The target is an OST-HTH/LOTUS domain-containing protein from Bacteroidota.

Target sequence: KKSSKANYDKITSKDIQLISQTIEDLADDDGWAFLGDVGSLLQKKQPNFDSRNYGFAKLTPLISSIDTFEIDKRESGNGRFKLVYVRIQEKKTKKHSRRKRTV

Starting binder sequence: PSLEELIEVVRKNIKKFLKDYFKYRKQLYKDYGRKKGLKIARKALFKGFERFLEDLRKLIKEKGFNISEKKLDEIIDENMEELFEIESKKSQ

All structures and outcomes here come from computed predictions, not from measurements of binding.

The first trial makes two substitutions in the starting binder, p.Phe49Ile in helix 2 and p.Lys89Thr in helix 3, and is predicted to be damaging. Neither design can be placed reliably on the target, so contacts offer no explanation. The starting binder remains the current lead.

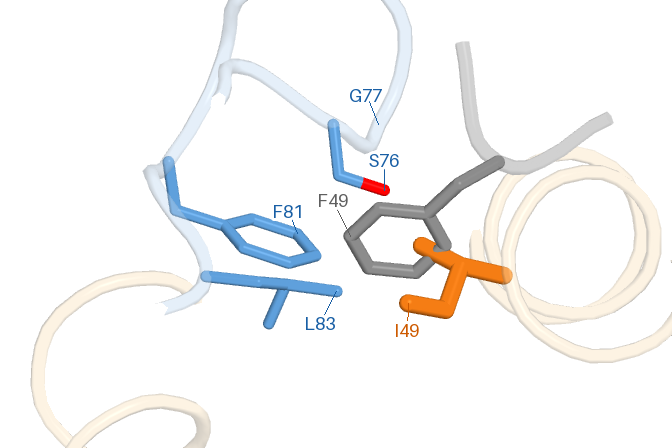
The p.Phe49Ile site near target Ser76, Phe81 and Leu83, with the old side chain gray, the new one orange and target residues blue. The close-ups each come from a single predicted structure, whose polar contacts are dashed; the discussion ignores those that don't recur across predictions.

In trial 2, p.Asp77Glu in helix 3 is predicted to be damaging. It keeps the negative charge and adds one methylene, but with both binding modes uncertain, the cause is unclear.

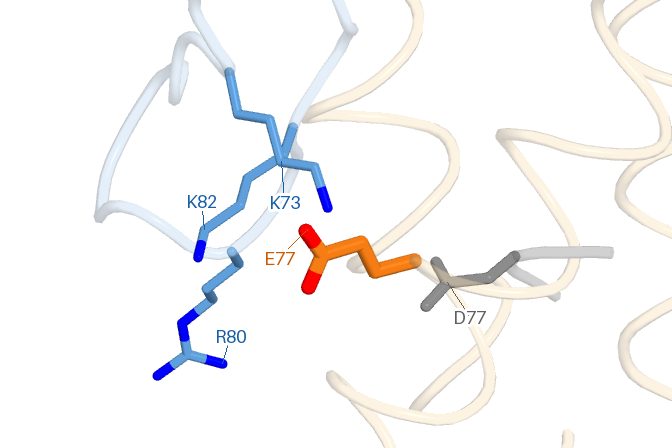
The p.Asp77Glu site with target Lys73, Arg80 and Lys82.

Trial 3 pairs p.Phe46Met in helix 2 with p.Glu69Asp in helix 3, a combination predicted to be advantageous. A credible complex now emerges, with binder Met46 against target Ser76 and Phe81, while binder Asp69 makes no lasting contact. Flexible methionine may fit this surface better than a rigid ring, although its effect is not isolated. Both substitutions enter the current lead.

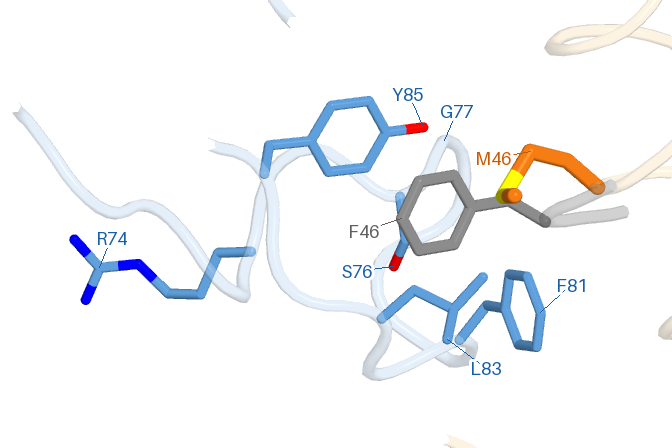
The p.Phe46Met site with target Arg74, Ser76, Phe81 and Leu83.

Trial 4 tests p.Lys89Val, which is predicted to be strongly damaging. The lysine only grazes target Ser40 and Gln43, yet with valine the binding mode becomes uncertain. A short, β-branched side chain may lack the reach for this target helix.

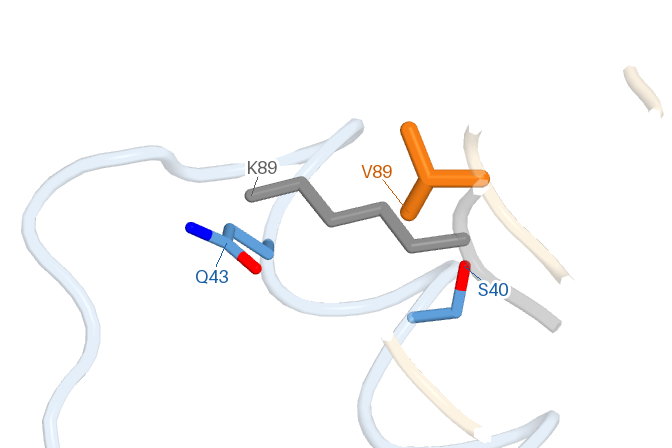
The p.Lys89Val site with target Ser40 and Gln43.

For p.Lys35Tyr in helix 2, trial 5 predicts a strongly damaging effect. The lysine hydrogen-bonds to the backbone of target Ala27, whereas the variant has no dependable placement. The surrounding target stretch is acidic and plausibly prefers a flexible cation to an aromatic ring.

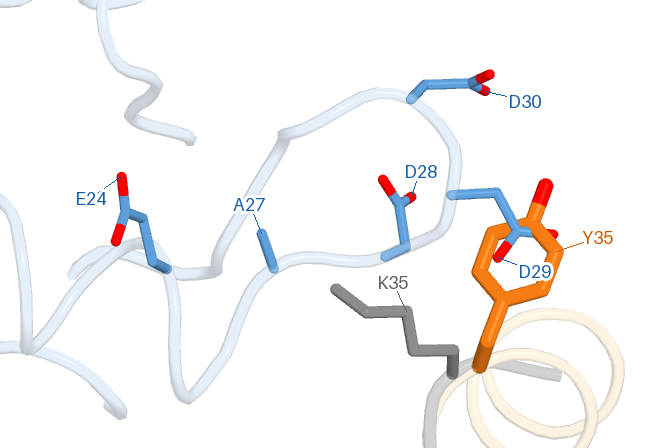
The p.Lys35Tyr variant, overlaid on the earlier pose, near target Ala27, Asp28 and Asp29.

Trial 6 introduces p.Leu45Tyr in helix 2 and is predicted to be damaging. The leucine rests on target Phe34 and Leu83, and without it the model no longer settles on a complex. Tyrosine may be too bulky or polar for this hydrophobic patch.

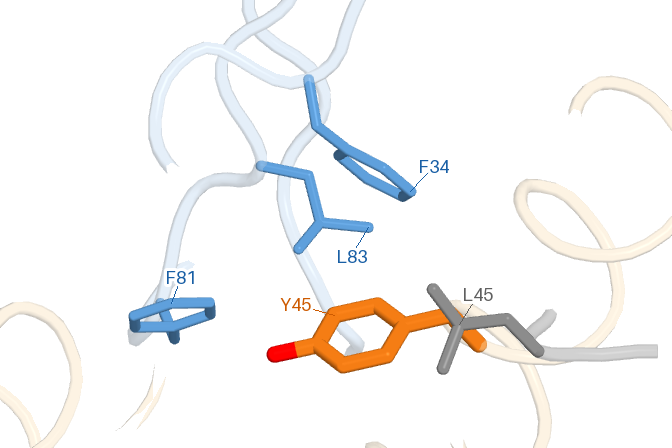
The p.Leu45Tyr site with target Phe34, Phe81 and Leu83.

Trial 7 combines p.Arg42Lys in helix 2 with p.Glu85Leu and p.Lys89Phe in helix 3. The set is predicted to be tolerated, with no clear change. Binder Lys42 keeps the salt bridge to target Asp28 and the contact with Phe34, but loses Tyr85. Binder Leu85 touches target Gly39 but no longer Gly36, while binder Phe89 lies against target Ser40, Gln43 and Lys44. Gains and losses may cancel, and none of the three is kept.

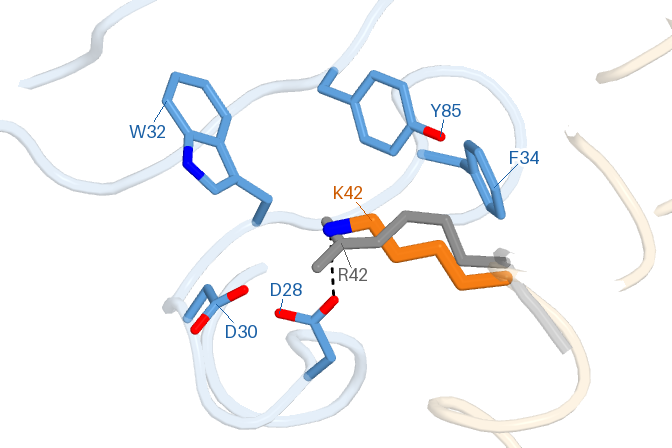
The p.Arg42Lys site with target Asp28, Phe34 and Tyr85.

In trial 8, p.Arg42Phe, p.Glu50Met and p.Glu81Val are together predicted to be severely damaging. In the current lead, Arg42 pairs with target Asp28, Glu50 brushes target Asn78, and Glu81 hydrogen-bonds to the backbone of target Val84. Replacing all three charges with nonpolar groups leaves no reliable complex, and the blame cannot be divided.

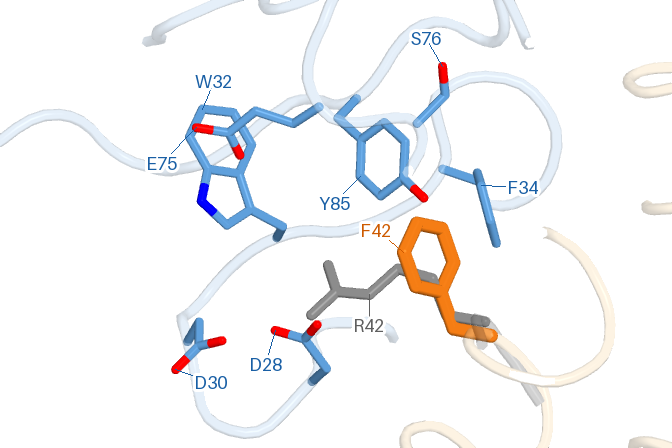
The p.Arg42Phe change, overlaid on the earlier pose, near target Asp28, Trp32, Phe34 and Tyr85.

Trial 9 makes p.Glu50Arg alone, in helix 2, and the prediction is that it is damaging. The glutamate has only a marginal contact with target Asn78, but the charge reversal leaves the binding mode unresolved. That target loop also carries Arg80, so it may favor an acidic neighbor.

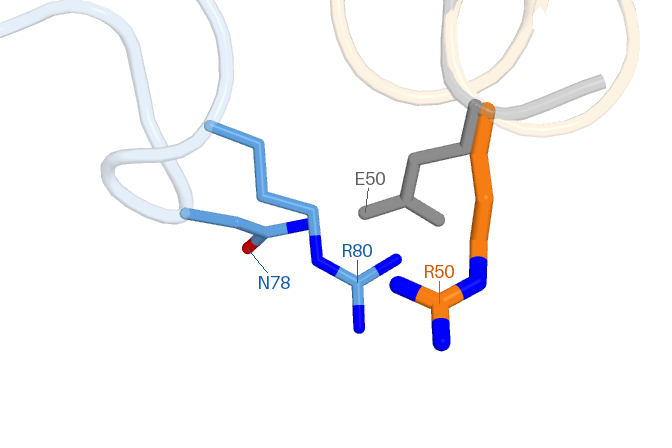
The p.Glu50Arg variant, overlaid on the earlier pose, near target Asn78 and Arg80.

The substitution in trial 10, p.Glu85Ile, is predicted to be advantageous. Like the glutamate, isoleucine sits against target Gly36 and Gly39. Glycines leave the helix backbone exposed, and a nonpolar group can probably cover it without the cost of burying a charge. Elsewhere, binder Ile76 gains target Phe81, the backbone of binder Glu78 bonds to target Lys58, and binder Glu81 reaches target Leu35, though binder Lys35 loses its hydrogen bond. Ile85 joins the current lead.

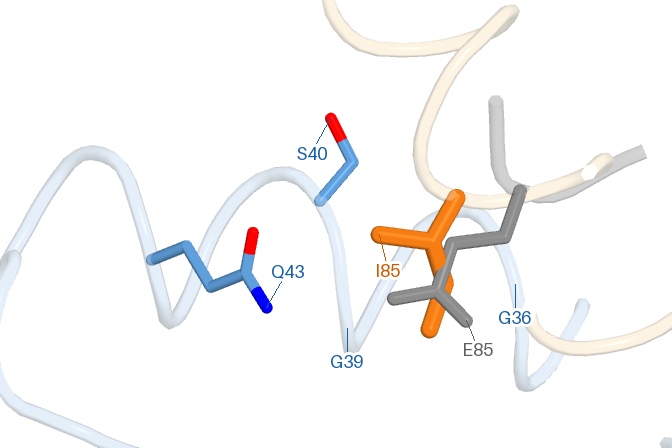
The p.Glu85Ile site with target Gly36, Gly39, Ser40 and Gln43.

Trial 11 tests p.Asp77Gln, with a strongly damaging predicted result. Contact with target Phe81 gives way to a hydrogen bond to the backbone of target Lys82, and binder Glu81 loses target Leu35 and Lys58. The new bond may not repay those losses in this setting.

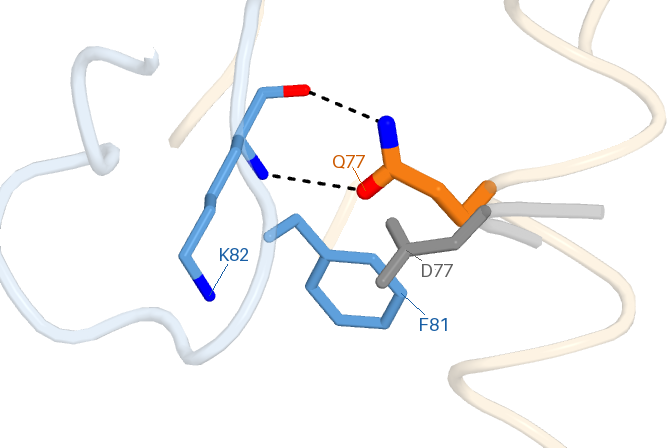
The p.Asp77Gln site with target Phe81 and Lys82.

Trial 12 brings together p.Lys58Val in helix 2 with p.Asp77Gln and p.Phe84Tyr in helix 3, and is predicted to be tolerated, leaving the current lead unchanged. Binder position 58 makes no stable contact either way. Binder Gln77 both touches target Phe81 and bonds to the Lys82 backbone. Binder Tyr84 preserves the ring's contacts with target Phe34, Gly36 and Asp37 and adds a hydrogen bond to Asp37. Possibly offsetting this, binder Arg42 and Leu45 lose target Phe34, and Leu45 also loses target Leu83.

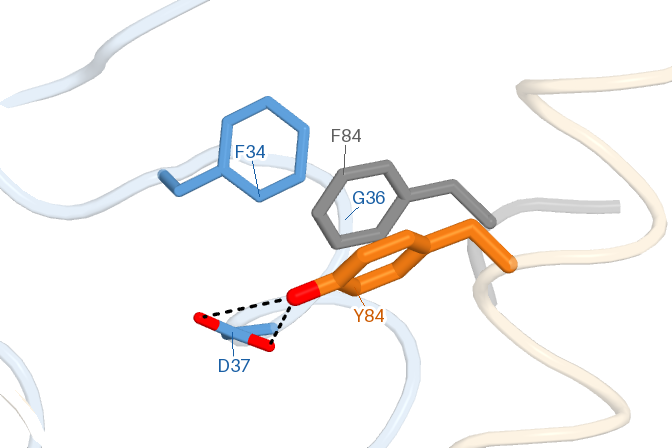
The p.Phe84Tyr site with target Phe34, Gly36 and Asp37.

Trial 13, with p.Lys35Arg and p.Arg42Pro, is predicted to be strongly damaging. Binder Arg35 turns a faint contact with target Asp29 into a salt bridge. Binder Pro42 touches target Phe34 and Tyr85, but gives up the Asp28 salt bridge and a bond to the Trp32 backbone. Proline may also distort helix 2, which would fit the rearranged contacts nearby, though it is not tested alone.

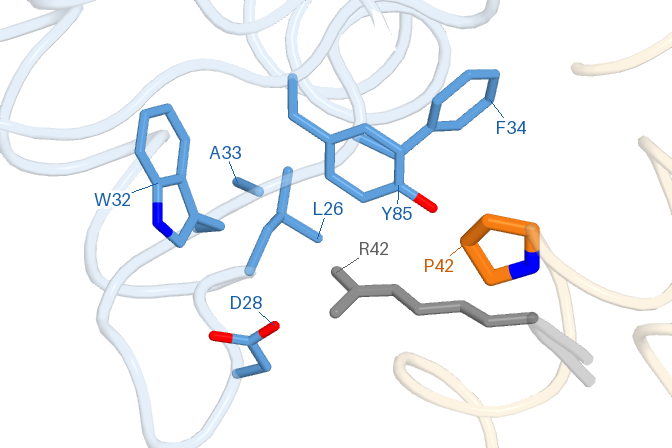
The p.Arg42Pro site with target Asp28, Trp32, Phe34 and Tyr85.

Trial 14 combines p.Leu53Gln in helix 2 with p.Asp77Gln and p.Phe84Tyr, and is predicted to be strongly advantageous. Whereas binder Leu53 touches target Phe81, Gln53 lies along target Arg80 and hydrogen-bonds to its backbone. Binder Gln77 and Tyr84 again bond to target Lys82 and Asp37, respectively. Binder Met46 gains target Arg74, Ser76 and Phe81, while binder Ile76 and Met80 let go of that ring.

Comparison with trial 12 points to Gln53, whose amide suits an exposed loop backbone, but the two variants also differ at binder position 58. All three substitutions pass into the current lead.

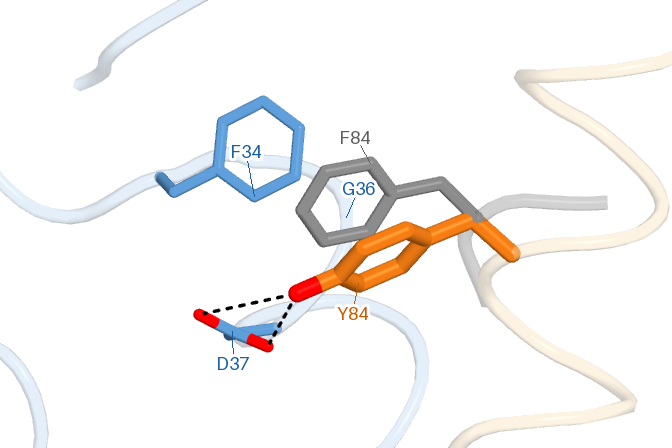
The p.Phe84Tyr site in this combination, with target Phe34, Gly36 and Asp37.

Trial 15 introduces p.Arg42Lys, p.Met46Lys and p.Glu50Lys, a trio predicted to be severely damaging. No trustworthy complex remains. Lys42 appears in the tolerated trial 7, so suspicion falls mainly on the other two: Lys46 puts a charge where methionine meets target Arg74, Phe81 and Leu83, and Lys50 repeats the charge reversal of trial 9.

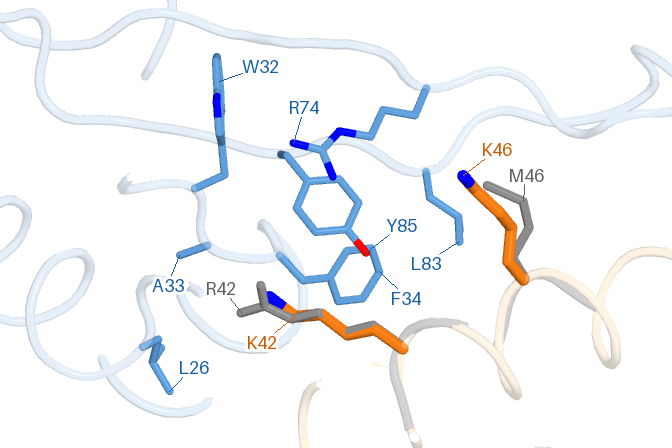
The p.Arg42Lys and p.Met46Lys changes, overlaid on the earlier pose, near target Trp32, Phe34, Arg74 and Leu83.

In trial 16, p.Met46Tyr alone is predicted to be strongly damaging. Tyrosine retains target Ser76 and Leu83 and bonds to the Gly77 backbone, but loses Arg74 and Phe81. As trial 3 also suggests, this site seems to accommodate a pliable chain better than an aromatic ring.

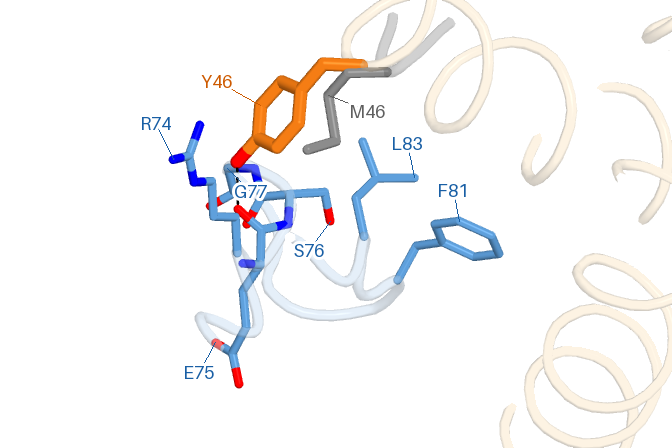
The p.Met46Tyr site with target Arg74, Ser76, Gly77, Phe81 and Leu83.

A strongly damaging effect is predicted in trial 17 for p.Gln53Arg with p.Glu54Leu. Binder Arg53 loses the bond to the target Arg80 backbone and only skims the loop, while binder Leu54 loses the glutamate's light touch on Arg80. Binder Leu45 and Met46 also shed hydrophobic contacts. Both substitutions make the binder more positive beside a target arginine, so either could contribute.

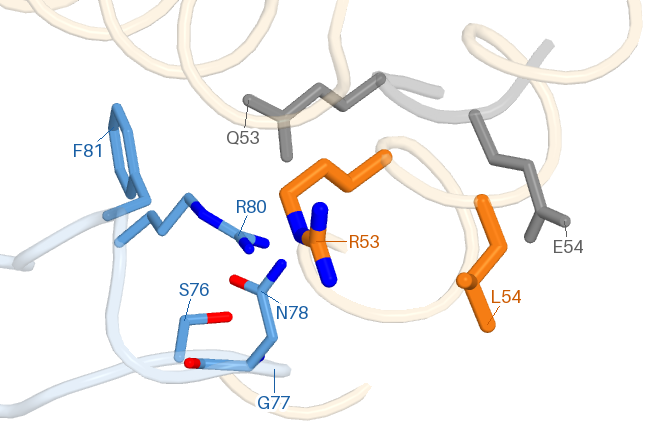
The p.Gln53Arg and p.Glu54Leu sites with target Ser76, Asn78, Arg80 and Phe81.

Trial 18 tests p.Arg42Glu, which is predicted to be tolerated, with little net change. The arginine's salt bridge to target Asp28 and bonds to the Leu26 and Trp32 backbones disappear. Glutamate keeps contact with target Tyr85 and hydrogen-bonds to it, despite approaching the like charge of target Asp37. Arginine's network therefore appears replaceable, although the current lead retains it.

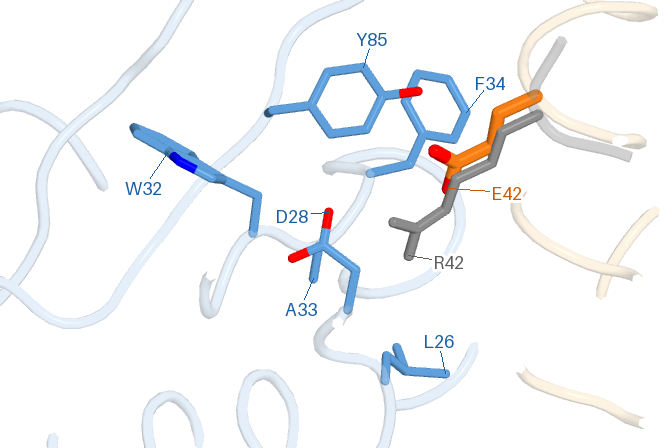
The p.Arg42Glu site with target Leu26, Asp28, Trp32 and Tyr85.

The best design overall is that of trial 14, carrying p.Phe46Met, p.Leu53Gln, p.Glu69Asp, p.Asp77Gln, p.Phe84Tyr and p.Glu85Ile. It is predicted to be far better than the start, with a confidently modelled interface.

Final binder sequence: PSLEELIEVVRKNIKKFLKDYFKYRKQLYKDYGRKKGLKIARKALMKGFERFQEDLRKLIKEKGFNISDKKLDEIIQENMEELYIIESKKSQ

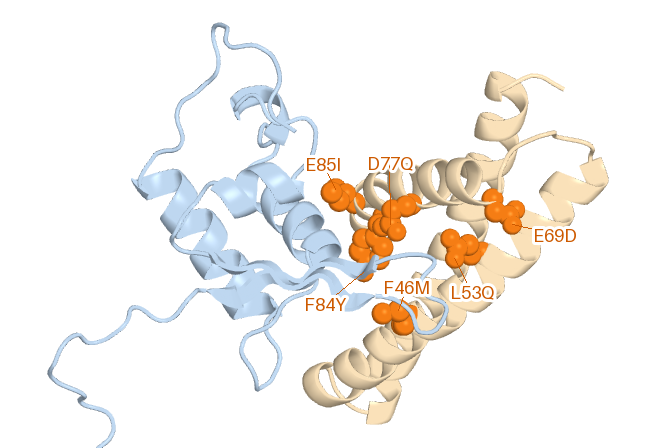
The final complex, with the target pale blue, the binder pale orange and side chains that differ from the start as orange spheres.

Against this target, the predictions favor a nonpolar center on binder helix 2, where Leu45, Met46 and Phe49 together cover target Phe34, Phe81 and Leu83. Beside it, binder Glu50 and Gln53 meet the target loop containing Asn78 and Arg80. On helix 3, they favor Ile85 over the target's glycine-bearing helix face and a long side chain at binder position 89, reaching target Ser40 and Gln43. Binder Gln77 and Tyr84 supply hydrogen bonds to the target Lys82 backbone and Asp37, but are favored only as a set with Gln53. At the rim, binder Lys35 pairs with target Asp29, while binder position 42 accepts a long polar side chain of either charge.

The predictions argue against tyrosine at binder positions 35, 45 and 46, positive charge at 50, valine at 89, and glutamine at 77 on its own. Less certainly, because they appear only in combinations, they also disfavor proline or phenylalanine at 42, lysine at 46 and arginine at 53.